Side-chain changes in a minibinder against a STAS/SEC14 domain

The target was a STAS/SEC14 domain-containing protein from Methylococcaceae.

Target sequence: MACEILEIDNEIIRIRISGVMRLADQKELQKVARDLIDRGLKPRLLVITENFEGWEKAEEWGDVGFLTDHGDSIVKMAIVGDECWKEQVFMFTGKGLRATEIEFFPPSSSKEAELWVRA

Starting binder sequence: SYVLRQLRKAKKKLKEIMRFIRHFAGNEPALIIAKIIFRDAKTVLKRLKKMPMSGEAKKVYAQSQGLVKQVEELIAENEQ

Here is the predicted structure of the unmutated complex.
């Protein structure tokens, strides 16, 4: 499984992504975040990547504008991963376009990522 | 103002998208990523256009629309 939701603790969604991220994975994450938002919560995402290989080829990615309708309702997103992916992850998440705070951490800083996302 | 600040963010993102596409030229997964955020940036511009704009905001909006056209051309070039 490329994407696994490890825990939902109130407003915090802990996610592990390994290998290739699939369109179906993104849609499931969007659904989970949307459900929290619809209940009046403000999600915070902690995304831990392991052996990340990028995104699958799919033309439908253009239809999954994850932050299009709910971007200001997600407070923070911390991504833990290999530095070589930082630029692509920042582009994918739209860092700087909306109010959501998005930060990238190397695996050696996973504790810092946890503290930052909860702050 | 809020609108002007958001327009400047969208304009900056459009410039970043162009640099990203050029940097990753020939990389199909990267082009897919660029298209995703490009669509989001266009949606933001559409929503902001419906709000009152100062003269400076109108100027930044026009500049952003020029960048939208350039990104569309760049995407088309990379899809050949």
């Amino acid at each position: 499984m490329a994407c696994e939701i490890l825990e939902i603790d109130n407003e915090i969604i802990r996610i592990r992504i390994s290998g290739v991220m699939r369109l179906a994975d993104q849609k499931e994450l969007q659904k989970v975040a949307r459900d929290l938002i619809d209940r009046g919560l403000k999600p915070r995402l902690l995304v831990i990547t392991e052996n990340f290989e990028g995104w699958e080829k799919a033309e439908e990615w253009g239809d999954v504008g994850f932050l299009t309708d709910h971007g200001d309702s997600i407070v923070k997103m911390a991504i833990v991963g290999d530095e070589c992916w930082k630029e692509q992850v920042f582009m994918f998440t739209g860092k700087g376009l909306r109010a959501t705070e998005i930060e990238f951490f190397p695996p050696s800083s996973s504790k810092e990522a946890e503290l930052w996302v909860r702050a | 103002s809020y609108v002007l600040r958001q327009l400047r963010k969208a304009k900056k993102k459009l410039k970043e998208i162009m640099r990203f596409i050029r940097h990753f030229a020939g990389n199909e997964p990267a082009l897919i990523i660029a298209k995703i955020i490009f669509r989001d940036a266009k949606t933001v511009l559409k929503r902001l256009k419906k709000m009152p704009m100062s003269g400076e905001a109108k100027k930044v909006y026009a500049q952003s629309q020029g960048l939208v056209k350039q990104v569309e051309e760049l995407i088309a070039e990379n899809e050949q």

All structures and binding effects described here were computed, and none was measured.

The first round paired I33S with A41Y in the binder's second helix, a change predicted to reduce affinity. Ile33 had rested against the target's Trp55, Met91 and Phe92, while Ala41 had only grazed target Leu97. The variant could not be placed reliably, so its contacts were unknown. Serine was probably too small and polar for that hydrophobic cluster, although the bulky tyrosine may also have interfered. Neither mutation was kept.

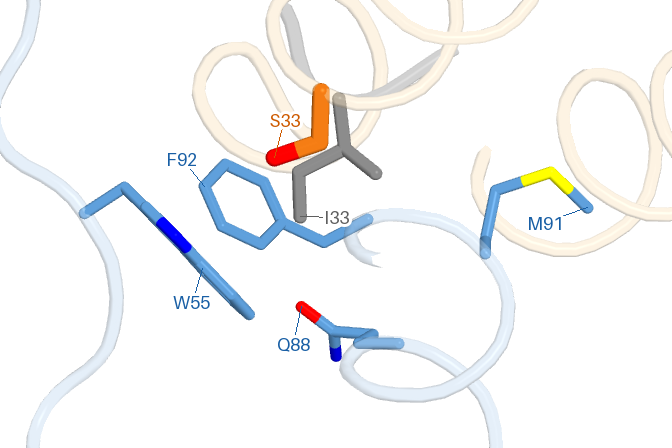
I33S laid onto the earlier pose, with the old side chain gray, the new one orange, and target Trp55, Met91 and Phe92 blue. Throughout, dashed lines are the polar contacts of just the one model drawn; only those that persist from model to model count as bonds in the text.

With F20K and T43S, the modelled interaction lost much of its strength against the starting design, and both were discarded. Phe20, in the binder's first helix, had covered target Glu87, Gln88 and Met91, and binder Thr43 had met target Thr68. No dependable pose emerged. Lysine might have paired with Glu87, but a flexible charged chain was plausibly a poor substitute for a broad ring. The serine's share could not be separated.

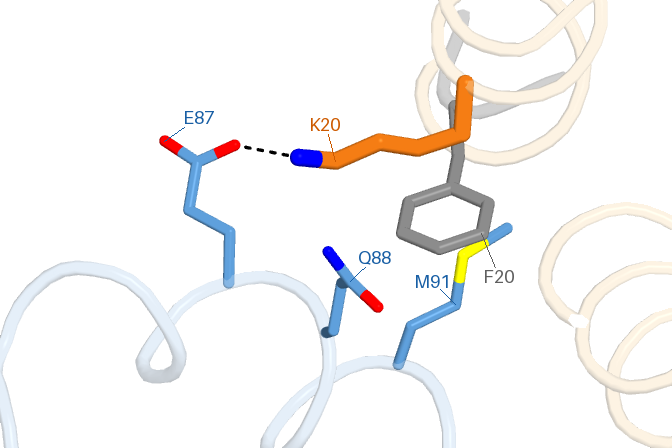
F20K beside target Glu87, Gln88 and Met91.

The predicted effect of I17G with I36V was strongly unfavorable for binding, and the pair was dropped. Binder Ile17 had touched target Met91, and binder Ile36 had leaned on target Trp61. The new arrangement was uncertain, but both mutations removed nonpolar surface, and glycine also tends to destabilize a helix.

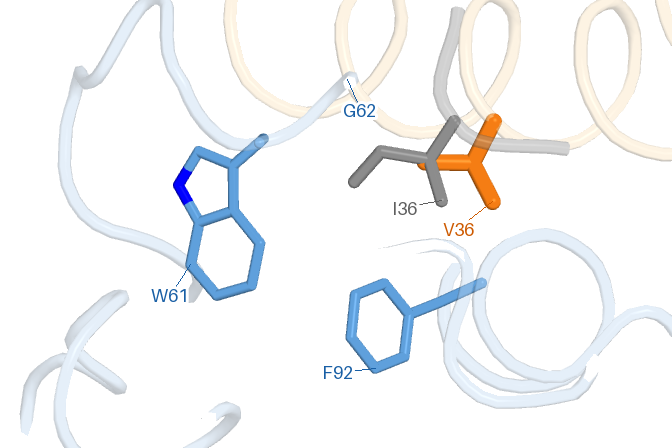
I36V laid onto the earlier pose, near target Trp61, Gly62 and Phe92.

When F20Y with E28R was compared with the starting design, the predicted advantage went to the start. Tyrosine added a hydroxyl to the ring that had lain along target Glu87, Gln88 and Met91. Arginine reversed the charge of binder Glu28, which had formed a salt bridge with target Lys57. Repulsion from that lysine was a reasonable explanation, though there was no reliable pose to support it.

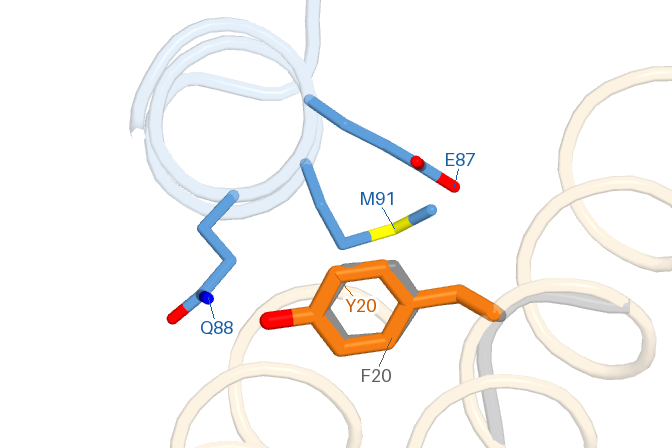
F20Y laid onto the earlier pose, near target Glu87, Gln88 and Met91.

D40I with T43L was predicted to make the binder neither tighter nor looser. Binder Asp40 had made a hydrogen bond to target Thr68 and a salt bridge to target Arg98, whereas isoleucine settled against the target's Val64, Leu67 and Leu97. Binder Leu43 only brushed Val64 and Thr68. New hydrophobic contact apparently offset the lost polar bonds, and the starting design remained in place.

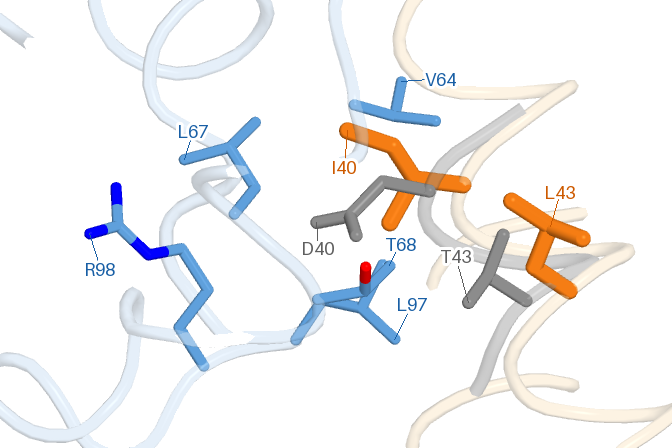
D40I and T43L among target Val64, Leu67, Thr68, Leu97 and Arg98.

In the modelled complex, A41I was an affinity-neutral change and was not retained. The larger side chain reached target Leu97, which alanine had scarcely touched, but binder Val44 lost its contact with the same leucine. One contact seemed simply to have replaced another.

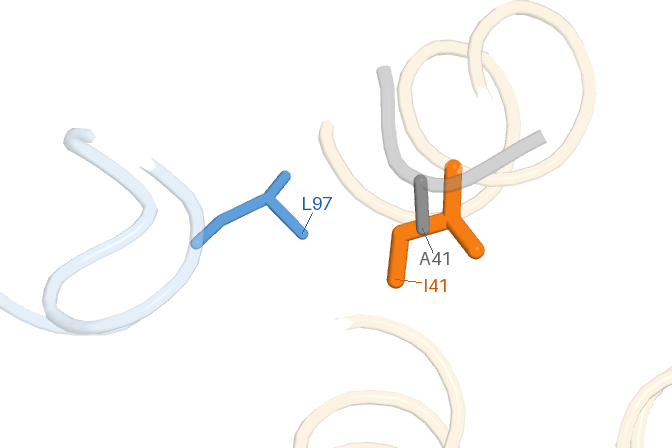
A41I next to target Leu97.

The interaction made by the E16L variant was computed to be far weaker than that of the starting design. Glu16, in the binder's first helix, had made only glancing contact with target Met91, and the leucine variant had no trustworthy placement. The contacts did not explain so large a loss. Glutamate stayed.

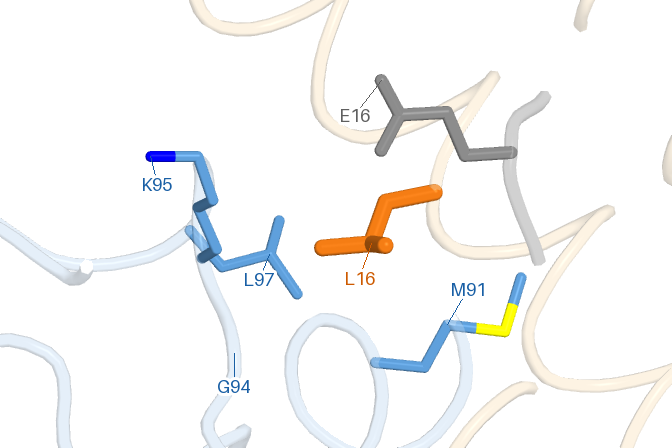
E16L near target Met91, Gly94, Lys95 and Leu97.

The next round combined K13Q and E28K, with an unfavorable predicted effect on binding, and neither was carried forward. Binder Lys13 had hydrogen-bonded to the backbone of target Lys95 and lain against target Leu97. The variant's contacts could not be established. A positive charge had again replaced binder Glu28 opposite target Lys57, which was consistent with repulsion, but the glutamine may have contributed too.

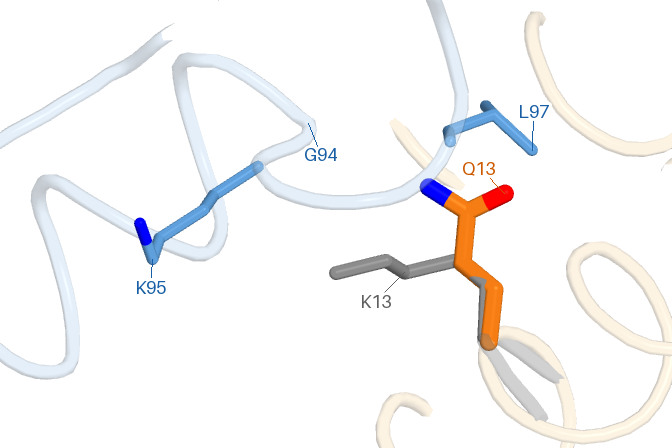
K13Q laid onto the earlier pose, near target Gly94, Lys95 and Leu97.

E28W with I37N tied with the starting design in predicted binding and was set aside. Tryptophan gave up the salt bridge but lay against target Lys57 and Ala58. Binder Ile37 had contacted target Met91 and Gly94, and asparagine stayed on Met91 while adding a hydrogen bond to its backbone. Elsewhere, binder Ile36 gained target Gly62, and binder Val44 lost target Leu97. The salt bridge therefore appeared dispensable when other contacts took its place.

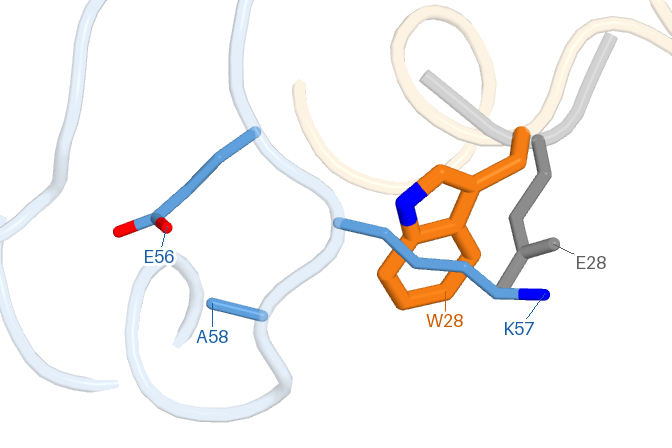
E28W beside target Glu56, Lys57 and Ala58.

K13F was predicted to make a much tighter binder, and this variant became the best design so far. The lysine's hydrogen bond to the backbone of target Lys95 disappeared, and the ring spread across target Met91, Gly94 and Leu97. The gain came even though binder Ile17 lost contact with Met91 and binder Phe20 with target Glu87. Glycine leaves its backbone exposed, and with methionine and leucine nearby, this patch probably suited a flat nonpolar ring better than lysine or glutamine.

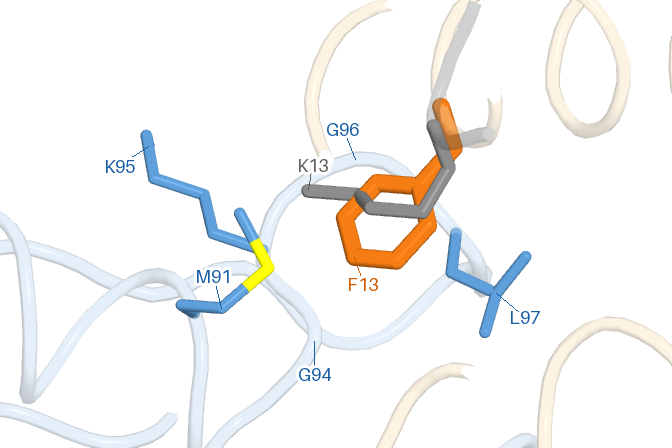
K13F with target Met91 and the loop from Gly94 to Leu97.

Added to that design, P29V with I36R was a strongly affinity-enhancing change in the prediction, and both were kept. Binder Pro29 had made no lasting contact, whereas valine reached target Trp55 and Lys57. Arginine preserved the isoleucine's packing against target Trp61 and Phe92 and hydrogen-bonded to the backbones of both, a dual role suited to its nonpolar stem and polar tip. Binder Ile17 regained target Met91, while binder Asp40 left target Thr68 for Leu67 and Leu97. Either mutation could have supplied much of the gain.

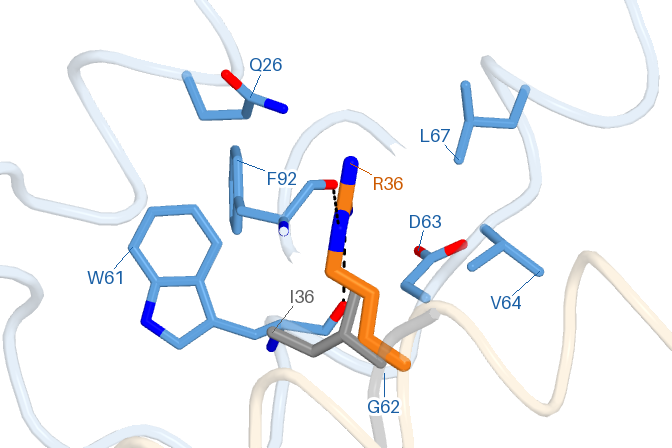
I36R among target Trp61, Gly62, Val64, Leu67 and Phe92.

With R36H, the modelled interaction lost strength against the best design so far. Histidine still packed against target Trp61 and Phe92, added Val64 and kept the hydrogen bond to the Trp61 backbone, but it lacked the bond to Phe92. Binder Asp40 also returned from target Leu67 to Thr68. This single mutation showed that the predictions preferred arginine to histidine, perhaps because it could bridge both stretches of backbone. Arg36 was retained.

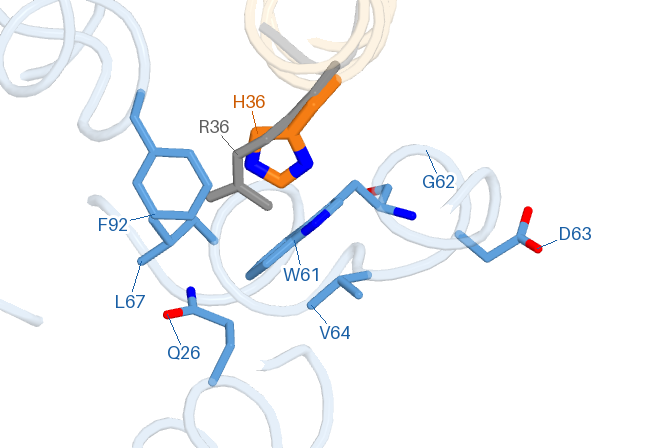
R36H with target Trp61, Val64 and Phe92.

The computed effect of T43K with R47E was strongly unfavorable, and the pair was rejected. Binder Thr43 had by then only skimmed target Thr68, and lysine instead formed a salt bridge with target Asp69 and touched His70. Binder Arg47 had paired with target Asp72 despite lying near the like-charged target Arg98. Glutamate lost that pairing and also rested on His70. Farther along the binder, Arg36 lost its bond to target Trp61, and Asp40 lost target Leu67 and Leu97. The new salt bridge apparently could not repay this wider disturbance.

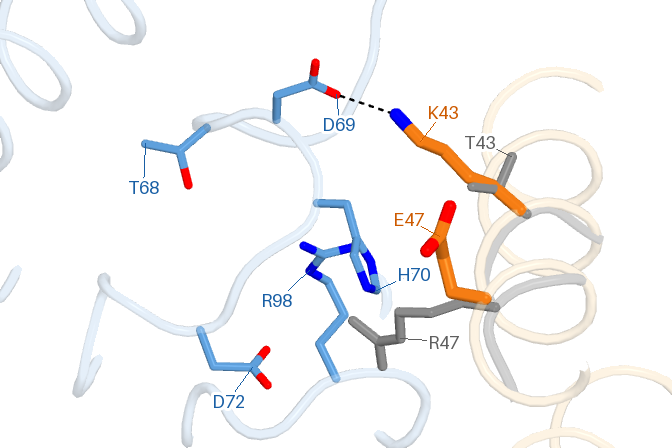
T43K and R47E near target Thr68, Asp69, His70, Asp72 and Arg98.

I17M with F20I was set against the best design so far, which held a large predicted advantage and was kept. Methionine did not maintain the contact that binder Ile17 had made with target Met91. Binder Ile20 touched target Glu87 and Met91, where phenylalanine had covered Gln88 and Met91. Binder Ile33 also lost Met91, although binder Ala34 gained it and binder Arg19 formed a salt bridge with Glu87. Poorer packing around Met91 was a plausible cause, with neither mutation singled out.

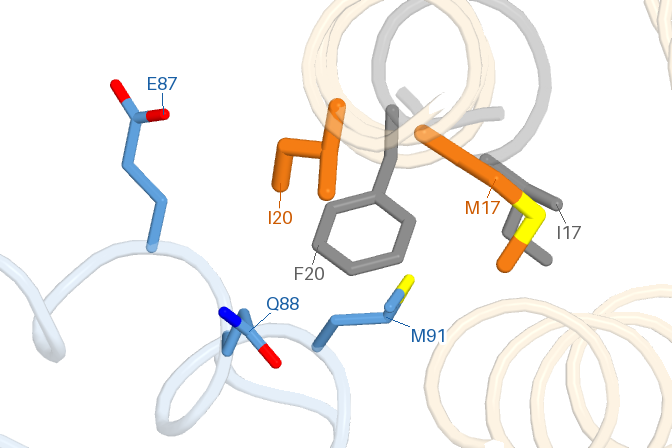
I17M and F20I facing target Glu87, Gln88 and Met91.

F24Y was expected to leave binding neither tighter nor looser, and it was not adopted. Phe24, in the binder's first helix, had touched target Glu87 and Gln88, while tyrosine touched only Gln88. The site seemed to accept the hydroxyl without benefiting from it.

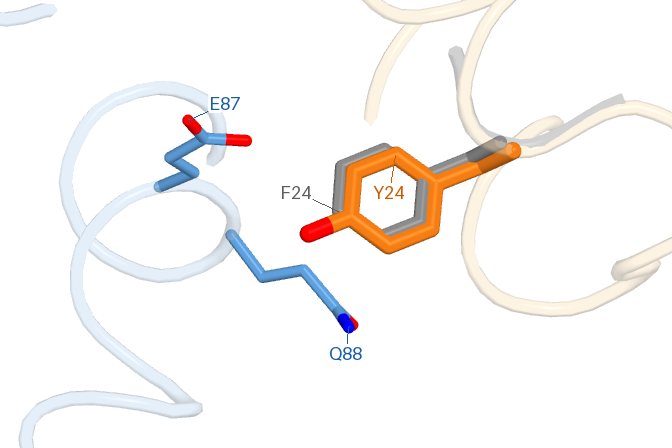
F24Y beside target Glu87 and Gln88.

V29I with I37A enhanced the predicted affinity, and both mutations were kept. Binder Ile29 met the same target residues as valine, Trp55 and Lys57, with a larger side chain. Binder Ala37 held on to target Met91 but gave up Gly94. Binder Phe20 regained target Glu87, and binder Arg47 no longer sat close to target Arg98, while binder Phe13 and Asp40 lost target Lys95 and Leu67, respectively. More bulk at one position and less at the other may have let the second helix sit more comfortably, but their effects were not separated.

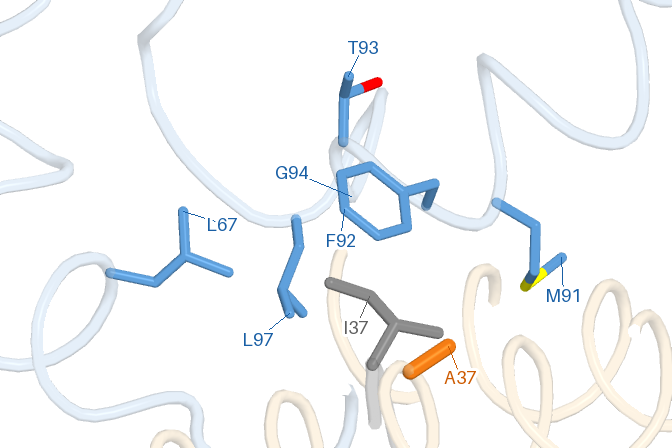
I37A near target Met91, Phe92, Gly94 and Leu97.

The best design overall carried K13F, P29I, I36R and I37A, and it was predicted to bind far better than the start, in a confidently modelled pose.

Final binder sequence: SYVLRQLRKAKKFLKEIMRFIRHFAGNEIALIIAKRAFRDAKTVLKRLKKMPMSGEAKKVYAQSQGLVKQVEELIAENEQ

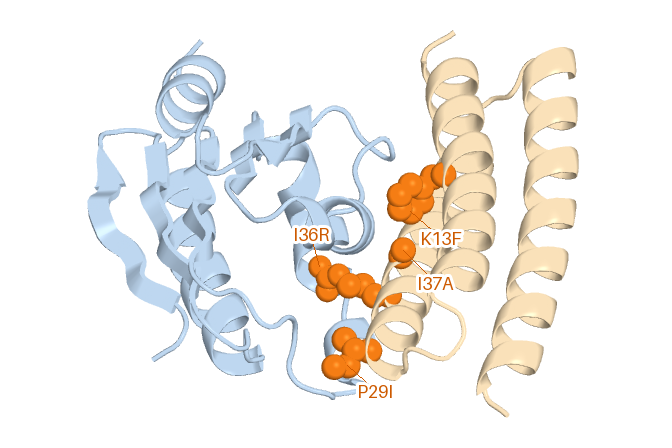
The whole final complex, with the target pale blue, the binder pale orange and the side chains that differ from the start as orange spheres.

Taken together, the predictions favored a binder that surrounded target Met91 with nonpolar side chains. On the binder's first helix, this meant phenylalanine at 13, reaching target Gly94 and Leu97, along with isoleucine at 17 and phenylalanine at 20. Either phenylalanine or tyrosine served at 24, against target Gln88. On the second helix, they favored a branched hydrophobic residue at 29 against target Trp55 and Lys57, isoleucine at 33 among target Trp55, Met91 and Phe92, and arginine at 36 to bond with the backbones of target Trp61 and Phe92. Alanine sufficed at binder position 37 alongside Ile29, and position 40 appeared to accept either an aspartate paired with target Arg98 or a hydrophobic residue.

The predictions disfavored leucine at binder position 16 and histidine in place of Arg36. Evidence from paired mutations, and therefore less certain, also argued against replacing binder Ile17 or Phe20, putting a small polar residue at 33, placing a positive charge at 28 opposite target Lys57, and changing the charges at 43 and 47 together.